# Designing a minibinder for a PqqD family protein

The target was a PqqD family protein from Ructibacterium gallinarum.

Target sequence: MENDGSMRRATEERGMALRIKHGFILKEIAGEYYAIPVDESYESFGAMIALNETGAFLWQELETECSVSALQEALVKKYGIEDALAGKAVQGFLDSLREKSLLEGEAR

Starting binder: PPLEEIGFGGGPPEEPLPPELERIAKIEDPEELEKAAEKRLDEVKENPEDEEQARKFAIALRRIIFESDDPEVRAIAAMILYMLVYFYAKQ

Computed backbone of the complex, before any changes:
Amino acid sequence: MENDGSMRRATEERGMALRIKHGFILKEIAGEYYAIPVDESYESFGAMIALNETGAFLWQELETECSVSALQEALVKKYGIEDALAGKAVQGFLDSLREKSLLEGEAR
Amino acid sequence: PPLEEIGFGGGPPEEPLPPELERIAKIEDPEELEKAAEKRLDEVKENPEDEEQARKFAIALRRIIFESDDPEVRAIAAMILYMLVYFYAKQ
Repeated sequence: MENDGSMRRATEERGMALRIKHGFILKEIAGEYYAIPVDESYESFGAMIALNETGAFLWQELETECSVSALQEALVKKYGIEDALAGKAVQGFLDSLREKSLLEGEAR
Repeated sequence: PPLEEIGFGGGPPEEPLPPELERIAKIEDPEELEKAAEKRLDEVKENPEDEEQARKFAIALRRIIFESDDPEVRAIAAMILYMLVYFYAKQ
């Protein structure tokens, strides 16, 4: 089902689509947020992540595939902040997810 | 406050904790820590609606994870924190 030009363009668009790896749940305890692994292949305790409110919001958006621009728009809509600030926040969050190898399907 | 760029919050909050939690956060002996933290976990589970107590307990455990030089102590604190969060996820 692959053709040359169409597949390259679709691959570039999939490379823009991002989501958190499966096998985590997000839970709030009185304003503190935690993402914990529930898949048997993860080291349970070592992969647990504490998130602040905005990190938890972005994490929830990334529980389905979305683009960088969709994440930025979501922050602007949710918090009423400037596009540049939202872009920086999204990029910083994604960089941290990449450092922890938490993004699924990402090209090299 | 802002998106100080957050996501991963850095270290645990530095707010003062109740004396029992301050004591737990300073336990250096792995067996002593596990015993005290498991007892505290059971106490939290008995009153799960008081999420503020659970939040503060989580902060104490995060301080151990962030500050301790002993990998066994850190692993115990992480295990108990995982169990606490998992308990609330099942609610």

All structures and outcomes here are predictions from a structural model, unverified by experiment.

## The face of helices 3 and 4

Trial 1 made L81Y, Y86V and Y88F in helix 4 of the starting binder, the first template. Leu81 had touched target Met48, Tyr86 target Ile36 and Val38, and Tyr88 target Lys27 and Ile29. The predicted effect was to reduce binding greatly. The variant could not be placed reliably on the target, and no single replacement could be blamed.

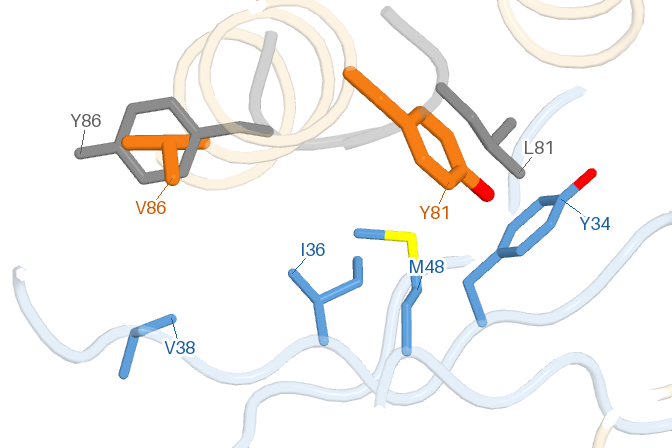
L81Y and Y86V near target Tyr34, Ile36, Val38 and Met48, with old side chains gray, new ones orange and target residues blue. In every panel, a dashed line is a polar contact in that particular model; only those that persist from model to model count as bonds in the text.

Trial 2 made R62M in helix 3. Arg62 had formed a salt bridge with target Glu32, and had both leaned on and hydrogen-bonded to target Tyr34. The variant was modelled as a much weaker binder than the template. Met62 only grazed target Ala50. Methionine is long but lacks arginine's charge and hydrogen-bond donors, which probably explained the loss.

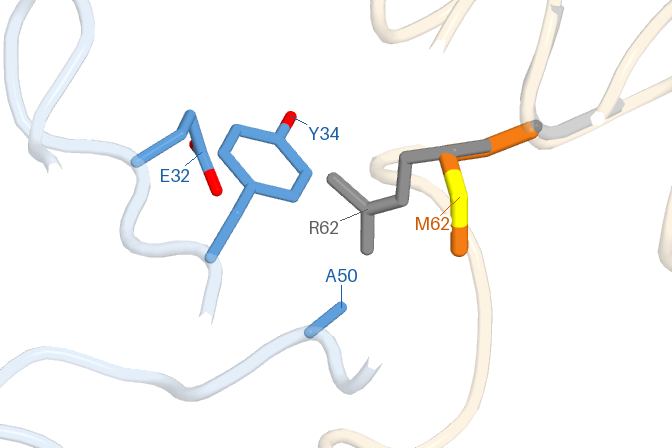
R62M with target Glu32, Tyr34 and Ala50.

Trial 3 combined A58S, L81F and Y88K. Ala58 in helix 3 had brushed target Tyr34, while Leu81 met target Met48 and Tyr88 covered target Lys27 and Ile29. With these replacements, engagement was expected to be severely impaired. No dependable bound arrangement emerged to show why.

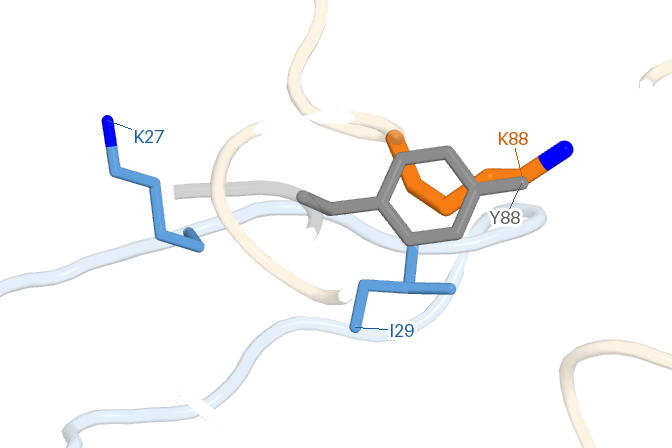
Y88K with target Lys27 and Ile29.

Trial 4 made A89Q in helix 4, where Ala89 had rested against target Ile25 and Lys27. The computed effect was to reduce binding. Gln89 kept both neighbors, so the contacts did not explain the drop, though a larger, polar side chain may have fitted less comfortably.

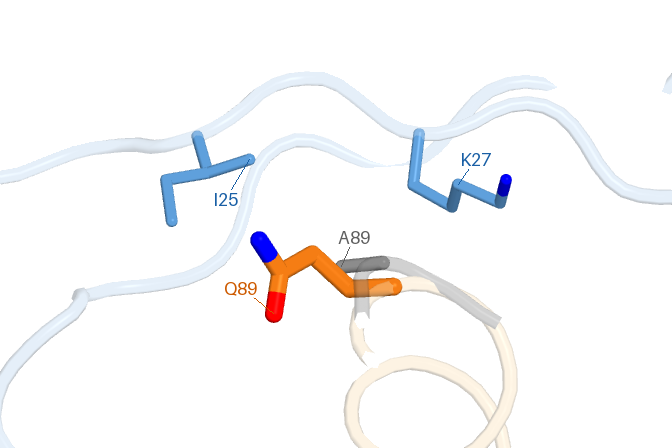
A89Q with target Ile25 and Lys27.

## The N-terminal loop and the helical contacts

Trial 5 introduced G7P, L81F and Y86F. The backbone of loop residue Gly7 had hydrogen-bonded to target Asn52, while Leu81 and Tyr86 covered target Met48, Ile36 and Val38. The variant was predicted to be by far the weaker binder, and its placement was uncertain. Proline lacks a backbone NH and restricts the chain, which might have disturbed the loop, but the helix replacements could also have been responsible.

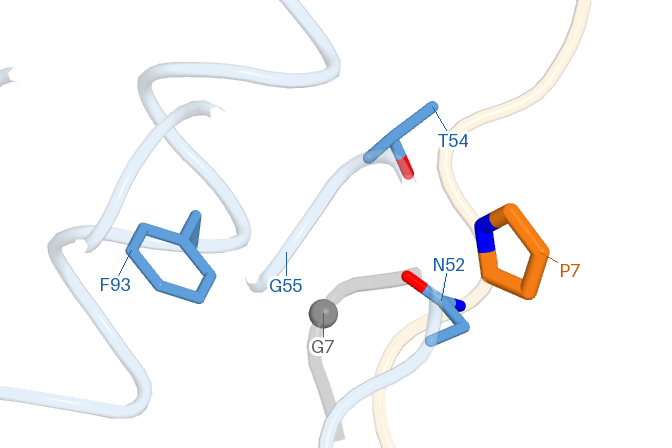
G7P, with the variant laid onto the template's pose, near target Asn52, Thr54, Gly55 and Phe93.

Trial 6 made G7F, A54F and M79W. Gly7 had bonded to target Asn52, Ala54 in helix 3 had skimmed target Ile29, and Met79 in helix 4 had touched target Phe45. Engagement was expected to suffer. Each new ring found target partners: Phe7 met Gly55 and Phe93, Phe54 met Ile29, and Trp79 met Tyr42. However, hydrogen bonds to target Asn52 and Ala30 vanished, as did packing against target Phe45. The added nonpolar surface apparently did not repay those losses.

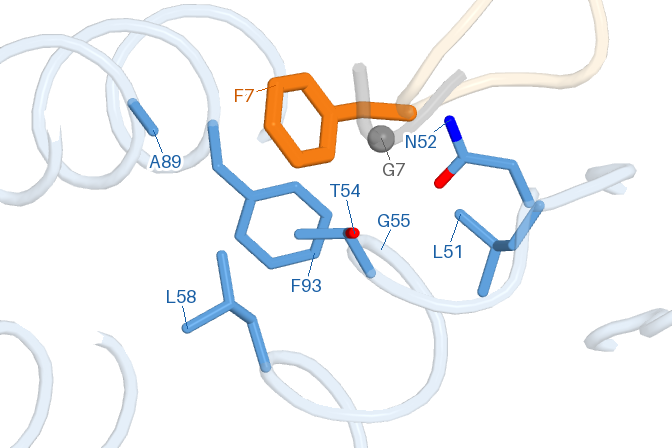
G7F among target Leu51, Asn52, Gly55 and Phe93.

Trial 7 combined L3E, E51Q and R55Q. Leu3 in the N-terminal strand had touched target Thr54 and Ile81. In helix 3, Glu51 had hydrogen-bonded to the backbone of target Ala30, and Arg55 had lain against target Ala30 and Glu32. The predicted effect was a sharp reduction in binding. Both glutamines retained the old contacts, but Glu3 only brushed target Leu85, and binder Ala89 left target Lys27. Putting a charge in place of a packed leucine seemed the likeliest cause, although it was not tested alone.

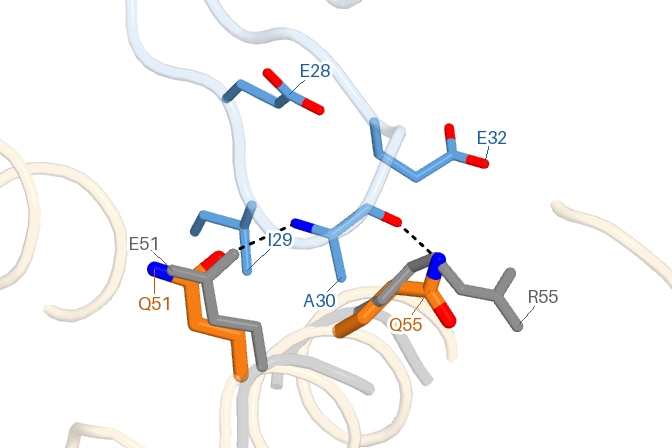
R55Q and E51Q with target Glu28, Ile29, Ala30 and Glu32.

Trial 8 made F8P in the loop. Phe8 had nestled among target Ile49, Leu51, Phe93, Ser96, Leu97 and Lys100. The variant was modelled as the stronger binder and became the template. Pro8 scarcely reached target Asn52, but the binder shifted. Its Pro2 gained a backbone hydrogen bond with target Met48, its Leu3 settled on target Met48 and Ile49, and its Met79 and Tyr82 left target Phe45. Removing the ring plausibly let the binder's strand slide into backbone pairing with the target's strand.

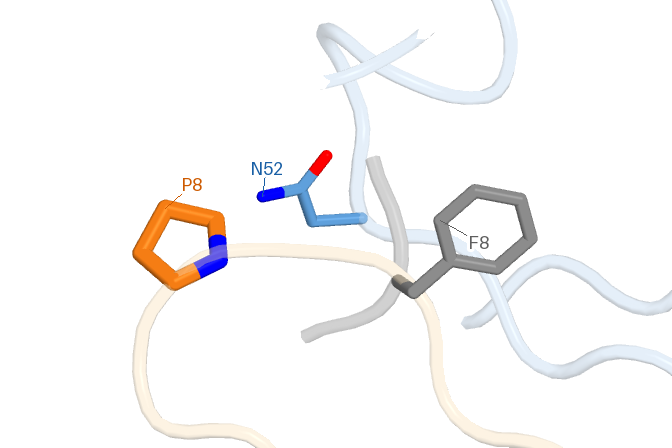
F8P beside target Asn52, with the old binder laid onto the new pose.

## The paired strands

Trial 9 made E4D, P8L and L84A. Glu4 had paired with the backbone of target Met48 and Ala50 and formed a salt bridge with target Lys100. Pro8 had grazed target Asn52, and Leu84 in helix 4 target Ile29. With these replacements, engagement was expected to be impaired. The pose moved again: Leu8 reached target Ser96 and Lys100 and helix 4 regained target Phe45, but Asp4 held no lasting contact and binder Pro2 lost its backbone bond. This suggested that strand pairing mattered more than the recovered packing.

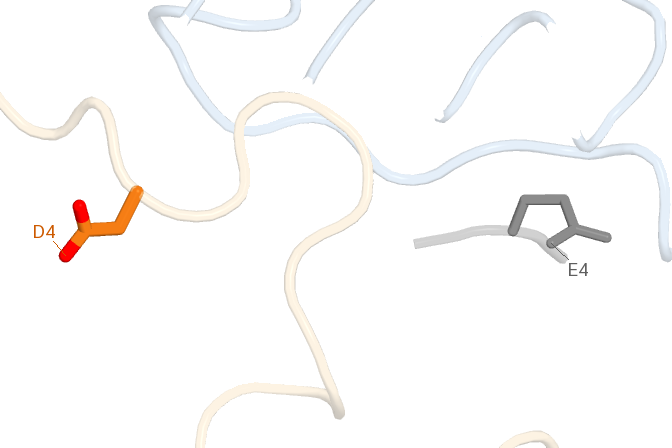
E4D, with the old binder laid onto the new pose and no target residue close enough to draw.

Trial 10 introduced L3Y, E51W and A89E. Leu3 had touched target Met48 and Ile49, Glu51 had bonded to target Ala30, and Ala89 had lightly met target Ile25 and Lys27. The computed effect was to cut binding substantially. Tyr3 lay on target Met48 and Ala50, Trp51 on target Ile29, and Glu89 on target Ile25. Losing the hydrogen bond at position 51 and placing a charge against isoleucine may both have contributed.

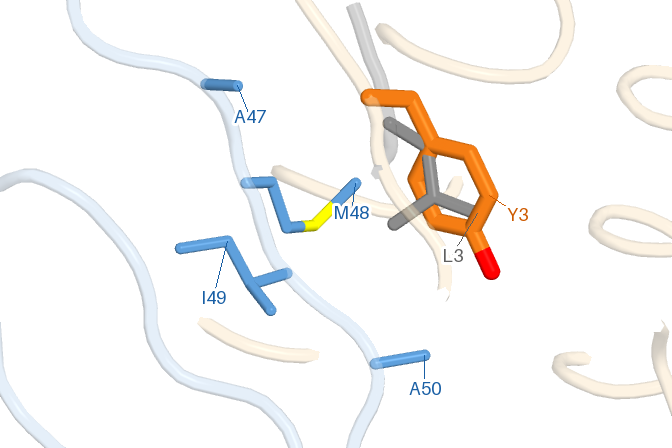
L3Y with target Ala47, Met48, Ile49 and Ala50.

Trial 11 combined E4Y, I6L and M79R. Glu4 had held its backbone pairing and its bridge to target Lys100. Ile6 had paired with target Ala50 and touched target Ile49, Leu51, Phe93, Ser96 and Lys100, while Met79 had no stable partner. The variant was predicted to bind more strongly and became the template. Both strand positions kept their backbone bonds. Tyr4 spread over target Phe45, Ala47, Ile49 and Lys100, Leu6 retained target Ile49 and Leu51, and binder Pro1 reached target Gly46. Arg79 found no regular partner. The tyrosine's broad packing was a plausible, though unisolated, source of the gain.

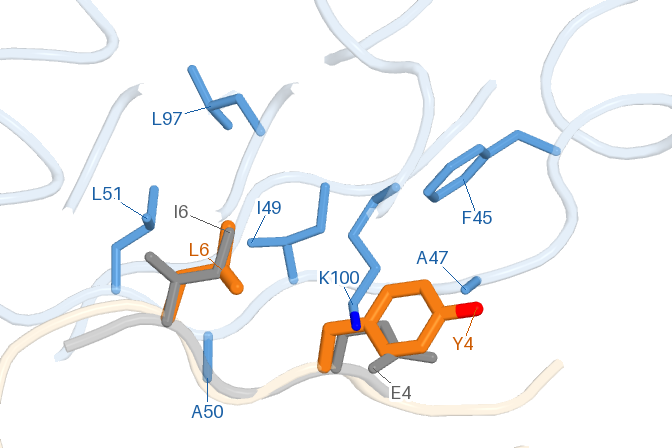
I6L and E4Y with target Phe45, Ala47, Ile49, Leu51 and Lys100.

Trial 12 made Y4E, L6Y and R74K. Tyr4 and Leu6 had the contacts just described, and Arg74 in helix 4 had no consistent partner. Engagement was expected to be roughly preserved, and the template stayed. Glu4 kept its backbone bonds but packed only against target Lys100. Tyr6 added a backbone bond with target Asn52 and touched target Leu51, Gly55, Phe93 and Ser96, while Lys74 remained unengaged. Gains at position 6 perhaps offset losses at position 4.

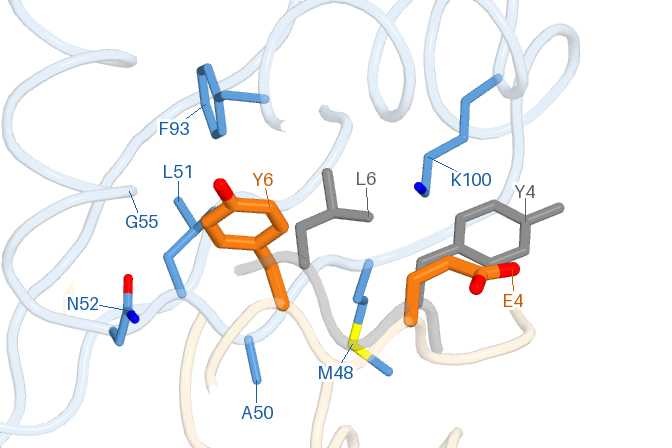
L6Y and Y4E with target Met48, Ala50, Leu51, Asn52, Phe93 and Lys100.

## The rim and center of the interface

Trial 13 made V44I in helix 2, and Q53R and I59L in helix 3. Val44 and Gln53 had lacked lasting target contacts, and Ile59 had brushed target Glu32. The predicted effect was to improve binding, and all three replacements entered the template. The new side chains touched the target no more than the old. Elsewhere, the backbones of binder Leu6, Gly7 and Pro8 gained hydrogen bonds to target Asn52, while Leu6 left target Leu51. The benefit was probably indirect, by a route the contacts did not reveal.

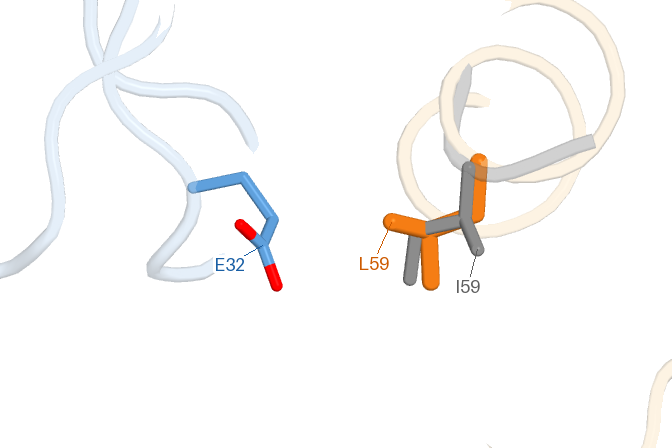
I59L with target Glu32.

Trial 14 combined P8F, E51K and Y82R. Pro8 had bonded to target Asn52 and rested on target Thr54, Leu58, Ala89 and Phe93. Glu51 had bonded to target Ala30. Tyr82 in helix 4 had touched target Ile36, Tyr42 and Met48 and bonded to the backbone of target Pro37. The variant was modelled as a far weaker binder. The pose shifted, Phe8 and Lys51 made only glancing contacts, and binder Pro2 and Leu3 lost their hold on target Met48. Arg82 also left Met48, and hydrogen-bonded to target Tyr42 and Gly46. The restored ring may have displaced the strand, consistent with trial 8.

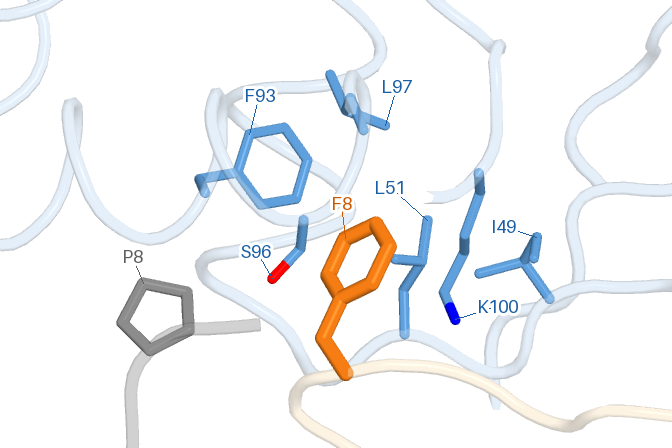
P8F near target Ile49, Leu51, Phe93 and Lys100, with the old binder laid onto the new pose.

Trial 15 introduced A58R, R62T and Y88R. Ala58 had skimmed target Tyr34, Arg62 had held target Glu32 and Tyr34, and Tyr88 had covered target Lys27 and Ile29. Engagement was expected to be badly impaired, and no trustworthy complex emerged. Given trial 2, losing Arg62 probably contributed.

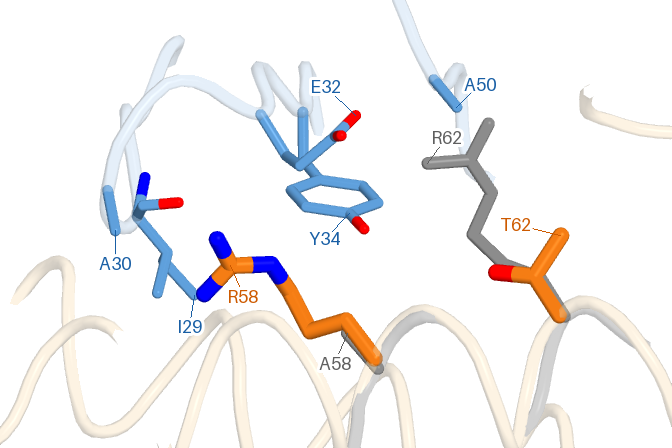
R62T and A58R, with the variant laid onto the template's pose, near target Ile29, Glu32 and Tyr34.

Trial 16 made E5K, E51Q and A58M. Glu5 in the strand had grazed target Ala50, Glu51 had bonded to target Ala30, and Ala58 had just reached target Tyr34. The computed effect was to reduce binding. Lys5 remained peripheral, Gln51 kept the bond and touched target Ile29, and Met58 met target Ile29 and Tyr34. Binder Gly7 lost its bond to target Asn52, but the local contacts offered no clear explanation.

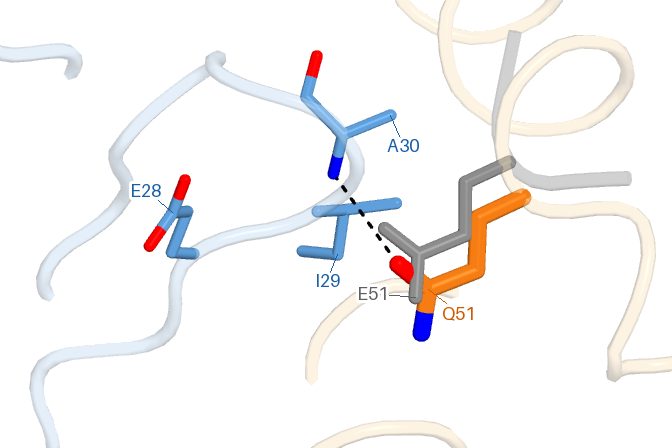
E51Q with target Glu28, Ile29 and Ala30.

Trial 17 combined L6G, L81K and Y82I. Leu6 had touched target Ile49 and paired with target Ala50 and Asn52. Leu81 and Tyr82 together had covered target Tyr34, Ile36, Tyr42 and Met48. The variant was predicted to be much the weaker binder, with no reliable placement. Glycine may have loosened the strand, while the helix gained a charge and lost a ring on a largely nonpolar face.

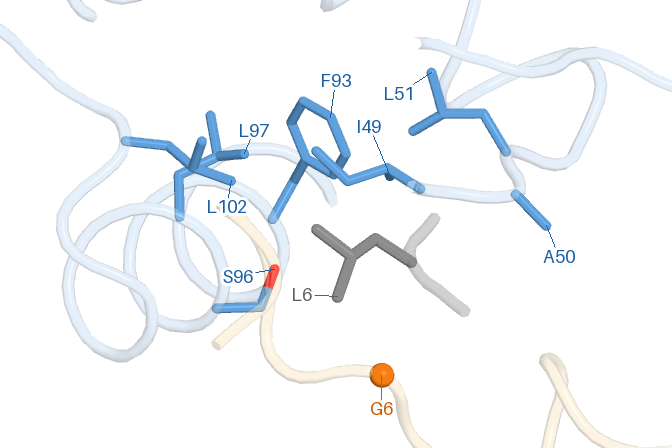
L6G, with the variant laid onto the template's pose, near target Ile49, Ala50, Leu51 and Phe93.

## The whole interface

The best design came from trial 13 and carried E4Y, I6L, F8P, V44I, Q53R, I59L and M79R. It was predicted to bind far better than the starting binder, with a confidently modelled interface.

Final binder: PPLYELGPGGGPPEEPLPPELERIAKIEDPEELEKAAEKRLDEIKENPEDEERARKFALALRRIIFESDDPEVRAIAARILYMLVYFYAKQ

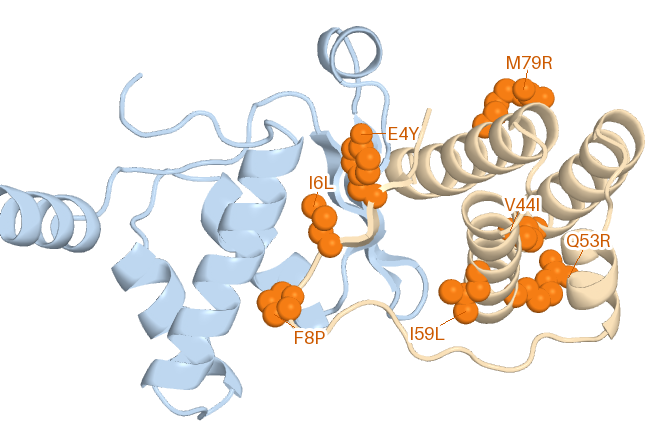
The final complex, with the target pale blue, the binder pale orange and side chains that differ from the start as orange spheres.

The predictions favored a binder strand whose positions 2, 4 and 6 paired with the backbone of target Met48, Ala50 and Asn52, followed by proline rather than phenylalanine at position 8. Leucine suited position 3. Positions 4 and 6 accepted tyrosine with leucine, or glutamate with tyrosine, about equally.

On the binder's helices, the predictions most clearly favored Arg62 against target Glu32 and Tyr34, and a small alanine over glutamine at position 89. With less certainty, they supported keeping binder Glu51 and Arg55 near target Ala30, and the nonpolar and aromatic face of Leu81, Tyr82, Val85, Tyr86 and Tyr88. Variants that put charges on that face, disrupted the strand pairing or traded hydrogen bonds for bulk in the helices were disfavored, although those replacements were tested only in combinations.